# Shaping a minibinder against TfoX

The target was the competence protein TfoX from Anaerolineae, possibly a single domain of it. Its binding site spanned strands and loops, mixing methionines and aromatic rings with positively charged side chains.

Target sequence: MGTKGDKLTDASAASAEKLQGSLSHLGDIRIRKMFGGHGVFNEDKMFALVDSEGGIFFKADNTNKKLFEEAGSSKHSKMPYYQVPDEVLGDENILKKWAQASILVSSNTK

Starting minibinder, 82 residues long: MEYYLTITVGKTDYTVFMSQDGDTVTIMVQDDKNPDGPIFELEVDASKVDIDKLAEAIKEKKPYKIEDKNGEIDFVFKLLKQ

The predicted pose of the binder on its target:
């Protein structure tokens, strides 16, 4: 998610729509325009975000953070969201596995 | 720990996003008519804010004071003045 003055972009929208389509088998995946990017929700819990440039970040805690750290993923600001590697984005089976872990993380927050 | 709240002030809907990760709480506010970047944002030491109680205060439109680097503010009152 961006800073004051950021604008929504076609890249952000395209990434969000592609992610929603790729994860549709996991349940009701909703995208919402917010903060110059998109929030990605399952059952009203945000488990992913798409920044203003189209970067995709998944929520992590100590249960799944090693996957992102071992891949060298960037953290989104000071929020518990880590960039999904291109190799994962290109493999729907692996992407679904990583998304399921992030959905579980999101379900354990208030 | 995260909150994603919508609050209506007058005729305007606002989204308040609050995320706590370790020692930092991030708070961002958006005018829902303008989902570009936030209209304001704060990063606050987690020892100085209880986001569960702040979320309750936002929902009930009751005072909640936050100490930031520029002094003490009433976050809910600031939100209601938008």
């Amino acid at each position: 998610m961006g800073t004051k003055g950021d604008k929504l972009t076609d890249a952000s929208a395209a990434s969000a729509e592609k992610l929603q389509g790729s994860l549709s088998h996991l349940g009701d995946i909703r995208i919402r325009k917010m903060f110059g990017g998109h929030g990605v929700f399952n059952e009203d819990k945000m488990f992913a975000l798409v920044d203003s440039e189209g970067g995709i970040f998944f929520k992590a805690d100590n249960t799944n953070k090693k996957l992102f750290e071992e891949a060298g993923s960037s953290k989104h600001s000071k929020m518990p969201y880590y960039q999904v590697p291109d190799e994962v984005l290109g493999d729907e089976n692996i992407l679904k596995k990583w998304a399921q872990a992030s959905i579980l993380v999101s379900s354990n927050t208030k | 720990m995260e909150y994603y709240l919508t609050i209506t002030v007058g005729k305007t809907d606002y989204t308040v996003f609050m995320s706590q990760d370790g020692d930092t709480v991030t708070i961002m506010v958006q005018d829902d008519k303008n989902p570009d970047g936030p209209i304001f944002e704060l990063e606050v030491d987690a020892s100085k804010v209880d986001i569960d109680k702040l979320a309750e205060a936002i929902k009930e439109k009751k005072p909640y004071k936050i100490e930031d680097k520029n002094g003490e503010i009433d976050f809910v009152f600031k939100l209601l003045k938008q």

Nothing was measured in a lab: every structure and outcome here was a computer prediction. A script chose the changes, and each design was built on and compared with the best one so far, called the reference. Changes were carried forward only when they improved on it.

## The sheet face and its neighboring loop

Y4I and F17Y together made predicted binding far weaker. In the starting binder, Y4 hydrogen-bonded to target R32 and lay against M34 and F41, while binder F17 sat among target M1, F35, M46 and M79. The new design could not be placed reliably on the target. An added hydroxyl may have been unwelcome in F17's oily surroundings, but either change could have been responsible.

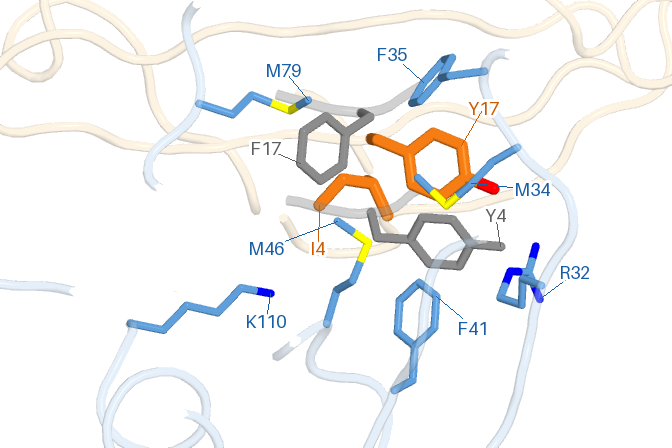
Y4I and F17Y near target R32, F35, F41 and M79, with old side chains in gray, new ones in orange and target residues in blue. In every panel, a dashed line is a polar contact in that particular model; a bond that most other predictions lack is treated as absent in the text.

As for D36W, the binder ended up with weaker predicted binding. This loop aspartate had rested against target K7 and hydrogen-bonded to the backbones of L8, F35 and G36. Tryptophan only grazed the area, and binder T15 lost its contact with target F35. The bulky ring probably unseated the loop, and a new salt bridge from binder D32 to target R32 did not compensate.

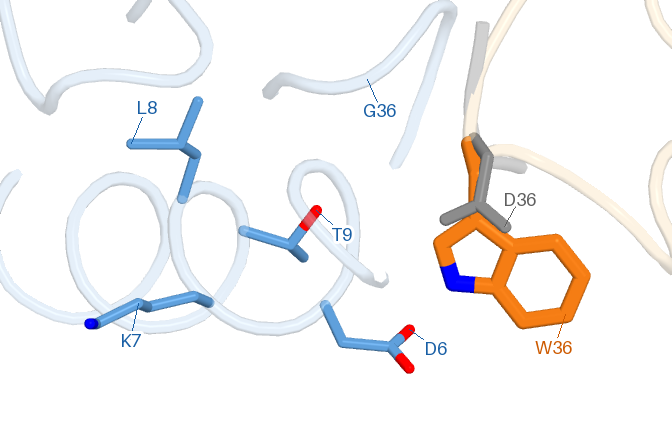
D36W beside target D6, K7, L8, T9 and G36.

The binder was changed by Y4V, and what followed was enhanced predicted binding. On the first strand, valine kept the contact with target F41 while giving up tyrosine's contacts with R32 and M34. Those losses do not explain a gain, though a compact hydrophobic group may have fitted more comfortably. This design became the reference.

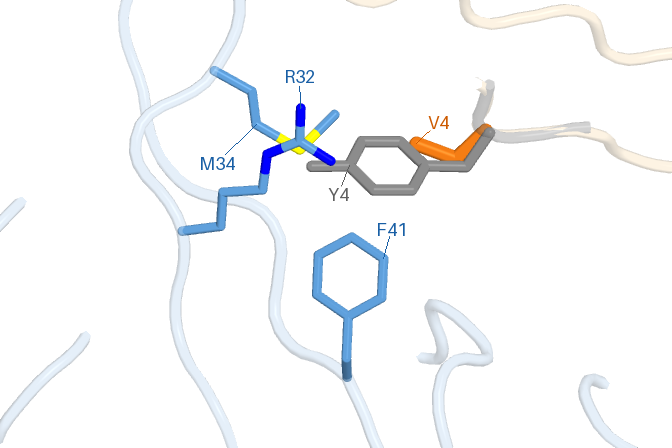
Y4V with target R32, M34 and F41.

In the prediction, the E43D variant seemed to bind about as strongly as the reference. The shorter acid on the fourth strand stopped nestling against target K78 but kept the salt bridge, and binder E41 formed one with that lysine too. A long, flexible lysine could presumably reach either acid at position 43.

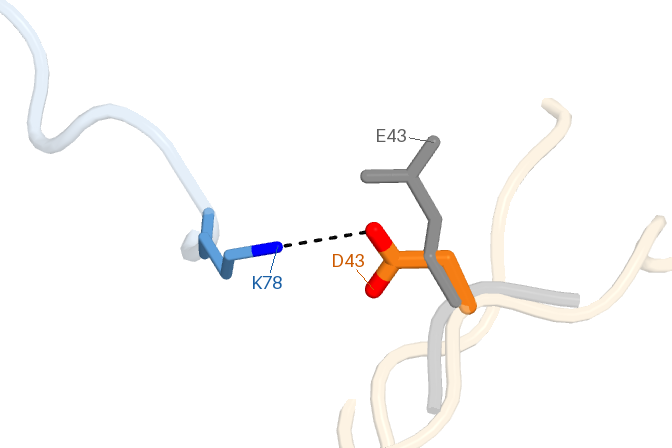
E43D next to target K78.

F17L made no real difference to predicted binding. From the second strand, leucine touched target F35 and M79 just as phenylalanine had in the reference. This suggests that the patch called for a hydrophobic partner without requiring an aromatic ring.

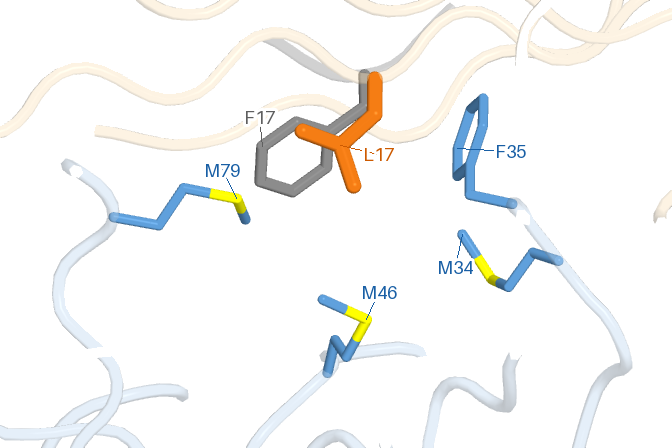
F17L among target M34, F35, M46 and M79.

## Along the first and third strands

With Y3E, the binder ended up with far worse predicted binding. Y3, on the first strand, had only brushed target K110, yet the variant had no dependable placement. So slight a contact does not explain the drop; the tyrosine may instead have supported the binder's own fold.

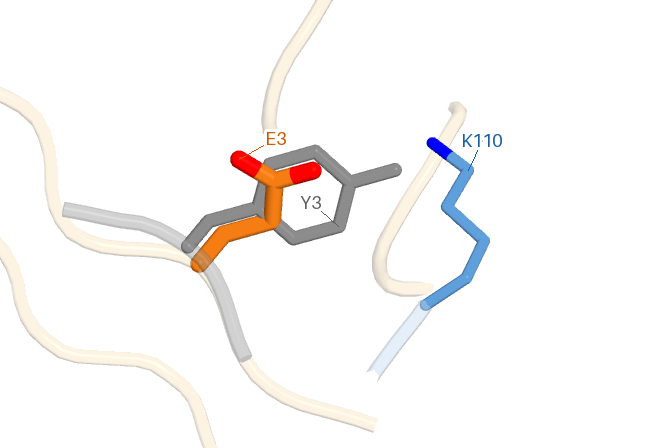
Y3E near target K110.

The binder received T6D and D36N together, and predicted binding improved. Threonine on the first strand had scarcely reached target R32, whereas aspartate formed a salt bridge with it. In the loop, N36 kept the backbone hydrogen bond that D36 had made to target G36. The new charge pair is a plausible cause, but neither change was tested alone. Both joined Y4V in the reference.

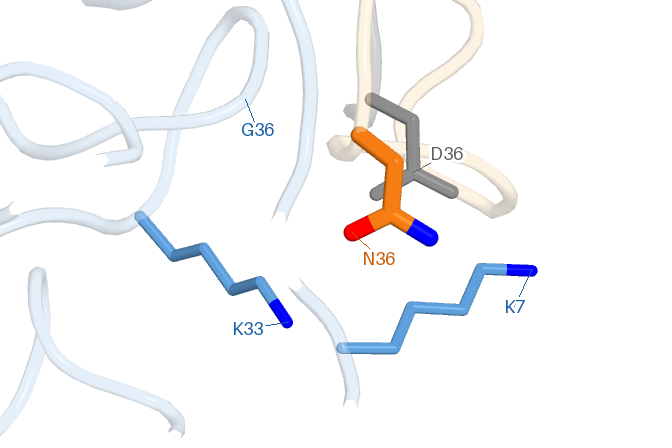
D36N with target K7, K33 and G36.

The V29P variant was predicted to bind far less strongly than the reference. V29 had made only glancing contact with target F35, but it lay in the third strand between binder M28 and Q30, both facing that ring. No convincing complex emerged with proline, which lacks a backbone amide hydrogen and likely disrupted the sheet.

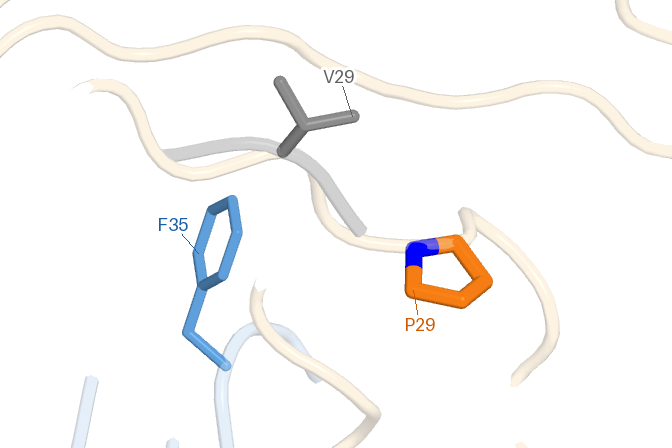
V29P near target F35, with the variant laid onto the earlier design's pose.

E2K made computed binding far weaker. The first strand's E2 had formed a salt bridge with target K59 and both leaned on and hydrogen-bonded to Y81. With lysine, the binder's position became uncertain. The change removed the acid that suited both partners and would have brought like charges together.

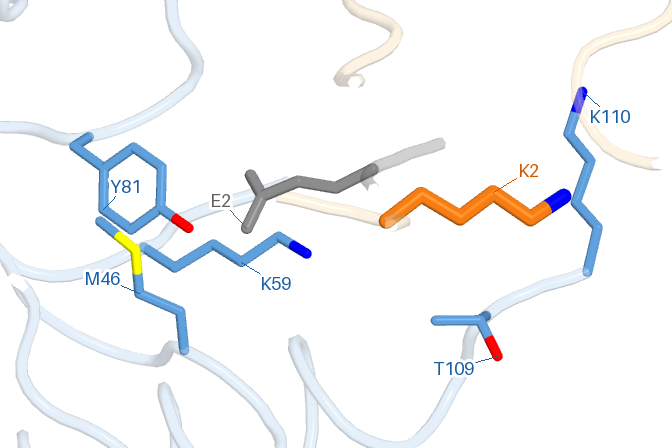
E2K with target M46, K59, Y81 and K110.

As for Q30F with E43Y, the design ended up binding far worse in the prediction. Binder Q30 had lain against target M34 and F35 and hydrogen-bonded to the F35 backbone, while binder E43 paired with target K78. The variant found no reliable arrangement. Phenylalanine cannot supply that hydrogen bond and tyrosine lacks the charge, so either could have contributed.

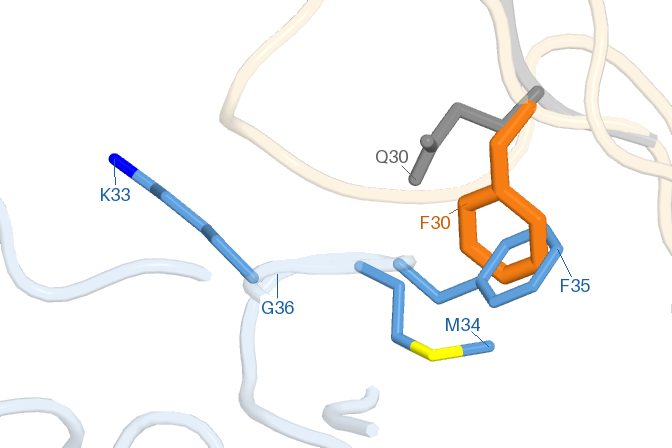
Q30F near target K33, M34, F35 and G36, with the variant laid onto the earlier design's pose.

The binder was changed by V4A, which impaired predicted binding. Alanine still reached target F41, but binder Q30 lost touch with target M34. Since valine also outperformed tyrosine, this spot appeared to favor an intermediate size, with alanine offering too little hydrophobic surface.

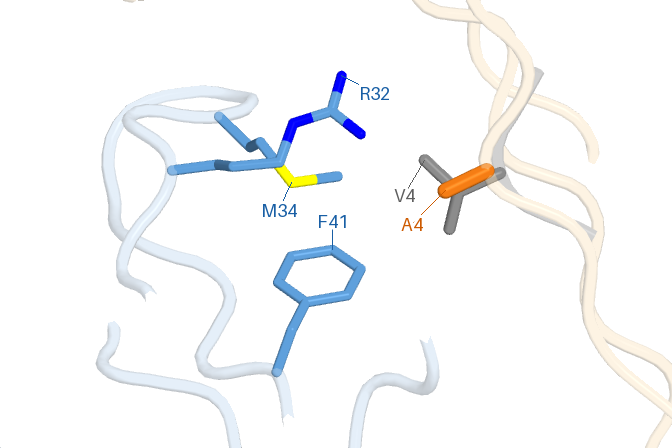
V4A facing target R32, M34 and F41.

## Acids near the target's lysines

It seemed from the prediction that D21N bound less strongly than the reference. On the second strand, asparagine stayed against target P80 but traded the salt bridge with K75 for a hydrogen bond to the K78 backbone. Aspartate and asparagine are nearly the same size, which points to charge as the useful feature.

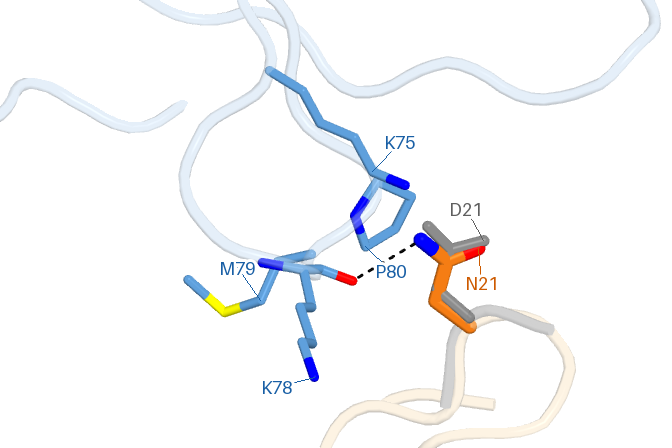
D21N beside target K75, K78, M79 and P80.

D52S left expected binding about the same. In this reference, D52 on the first helix only skimmed target K110, so there was probably little to lose when serine made no lasting contact. New contacts elsewhere, including binder T26 against target M79, brought no net benefit.

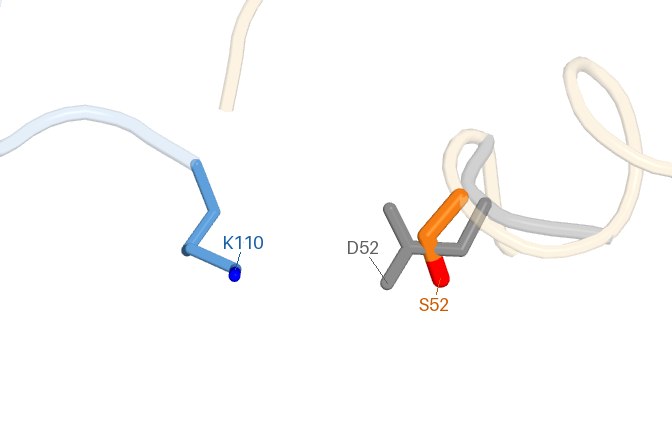
D52S near target K110.

With E2D and S19G together, the binder ended up with far worse modelled binding. D2 kept the salt bridge to target K59 and the hydrogen bond to Y81 but no longer rested against that tyrosine. On the second strand, G19 lost serine's faint contact with target P80. A shorter acid may have fitted less snugly, or glycine may have loosened the strand; this design could not separate the two.

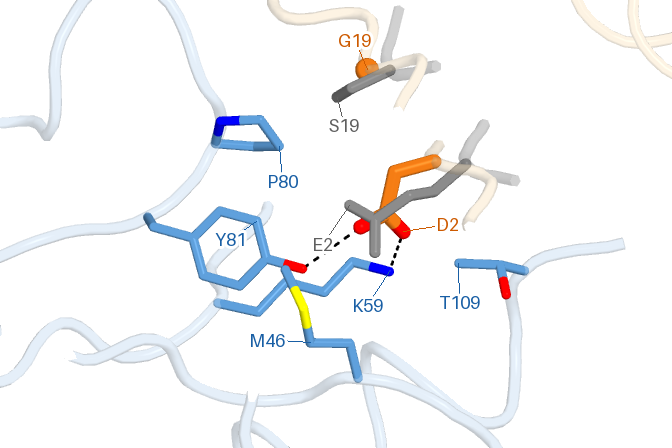
E2D and S19G with target K59, P80 and Y81.

## The chain ends and the outer surface

The binder was changed by M1S, and stronger predicted binding followed. Serine lay against the target's last residue, K110, as methionine had. Next door, binder E2 gained a backbone-to-backbone hydrogen bond with K110, while binder T26 and E43 settled against target M79 and K78, respectively. A smaller first residue may have let the chain ends draw closer, although the same hydrogen bond had appeared with D52S without a gain. M1S was carried into the reference.

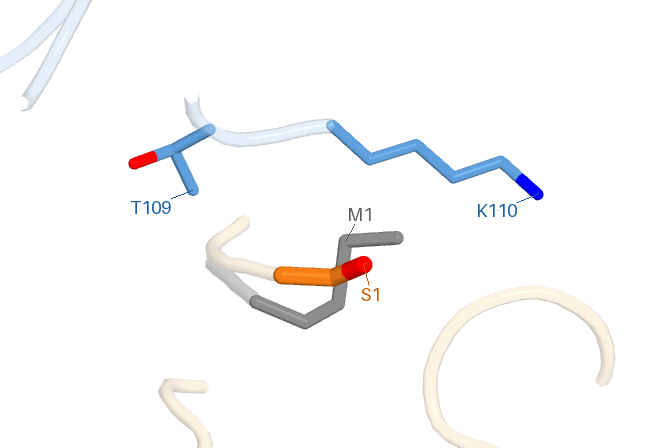
M1S beside target T109 and K110.

The A55V variant was computed to bind about as strongly as the reference. Neither residue at this position in the first helix was in sustained contact with the target, and the binder apparently accommodated the extra bulk.

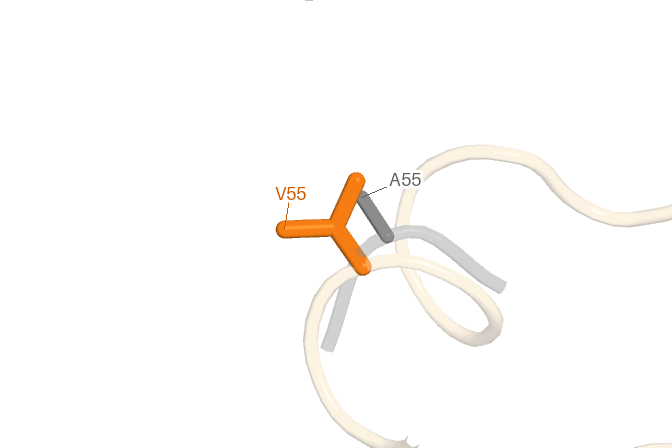
A55V, with no target residue close enough to be drawn.

E72I made predicted binding essentially no different. Replacing an acid with a hydrophobic group is a big chemical step, but on the sixth strand neither side chain engaged the target, which probably explains the indifference.

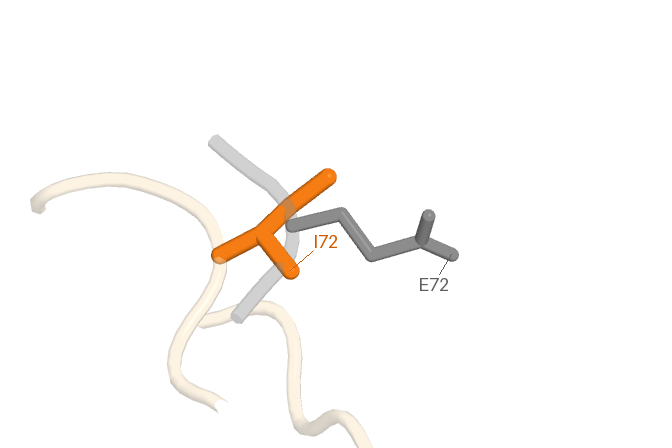
E72I, with no target residue near enough to appear.

As for E2Y, the binder ended up far worse in predicted binding. Glutamate had tied together target K59, Y81 and, through its backbone, K110. The tyrosine variant could not be positioned with any certainty. Unlike lysine, tyrosine brought no positive charge, suggesting that the damage at this position did not require repulsion: losing a well-fitted acid may have been enough.

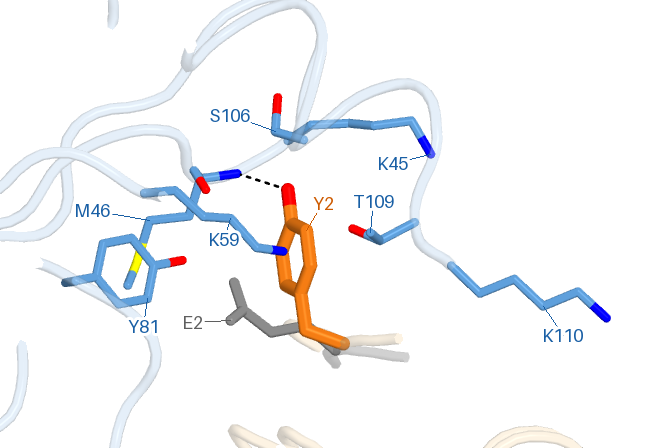
E2Y among target K45, M46, K59, Y81 and K110.

The binder was changed by S1Y, and a large drop in predicted binding followed. Tyrosine did not hold serine's contact with target K110. Binder D52, which in this reference lay against K110 and formed a salt bridge with it, lost both interactions. With serine ahead of methionine and tyrosine far behind serine, bulk seemed poorly tolerated here.

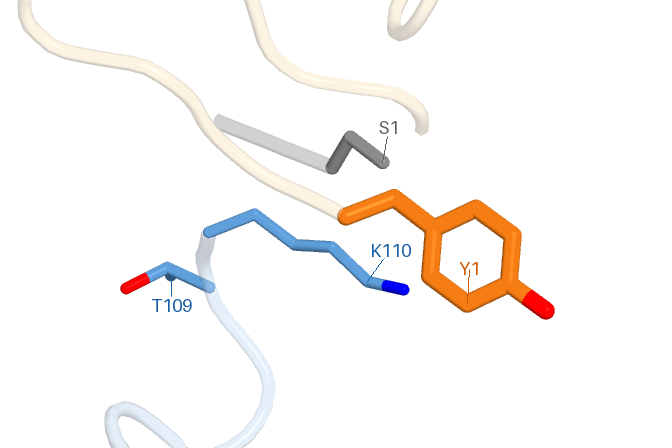
S1Y next to target T109 and K110.

## What this target wants from a binder

The best design overall carried M1S, Y4V, T6D and D36N. It was predicted to bind far better than the starting design, with a confidently modelled interface.

Final sequence: SEYVLDITVGKTDYTVFMSQDGDTVTIMVQDDKNPNGPIFELEVDASKVDIDKLAEAIKEKKPYKIEDKNGEIDFVFKLLKQ

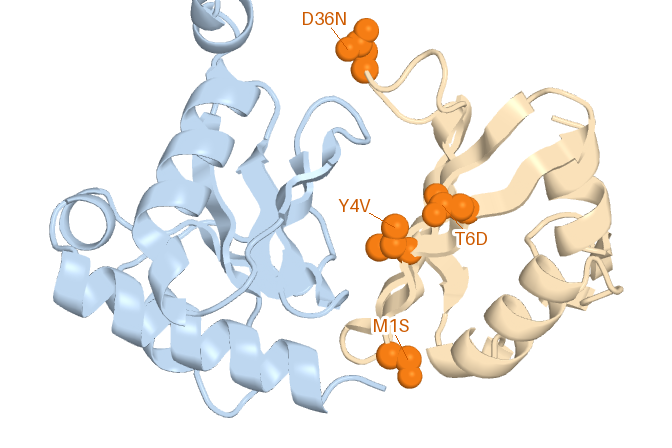
The whole final complex, with the target in pale blue, the binder in pale orange and the side chains changed by M1S, Y4V, T6D and D36N as orange spheres.

The predictions favored a sheet that covered the target's hydrophobic patch. Binder F17 met target F35, M46 and M79, and leucine served about as well there. Binder M28 and Q30 also lay against F35, while Q30 and the backbone of binder P35 hydrogen-bonded to that target loop. Opposite target F41, binder position 4 did better with valine than with tyrosine or alanine.

Around this patch, the predictions favored acids facing the target's positive charges. The clearest cases were binder E2 against target K59 and Y81, and binder D21 against target K75. Binder D6 paired with target R32, though its benefit was seen only alongside D36N. Binder position 43 accepted either acid near target K78, and position 1 did best with a small serine beside target K110.

The changes to avoid, by these predictions, were bulky rings at binder positions 1 and 36, loss of the acid at 2 or 21, glutamate in place of Y3, and proline within the third strand. The substitutions tried at binder positions 52, 55 and 72, at or beyond the edge of the interface, made little predicted difference.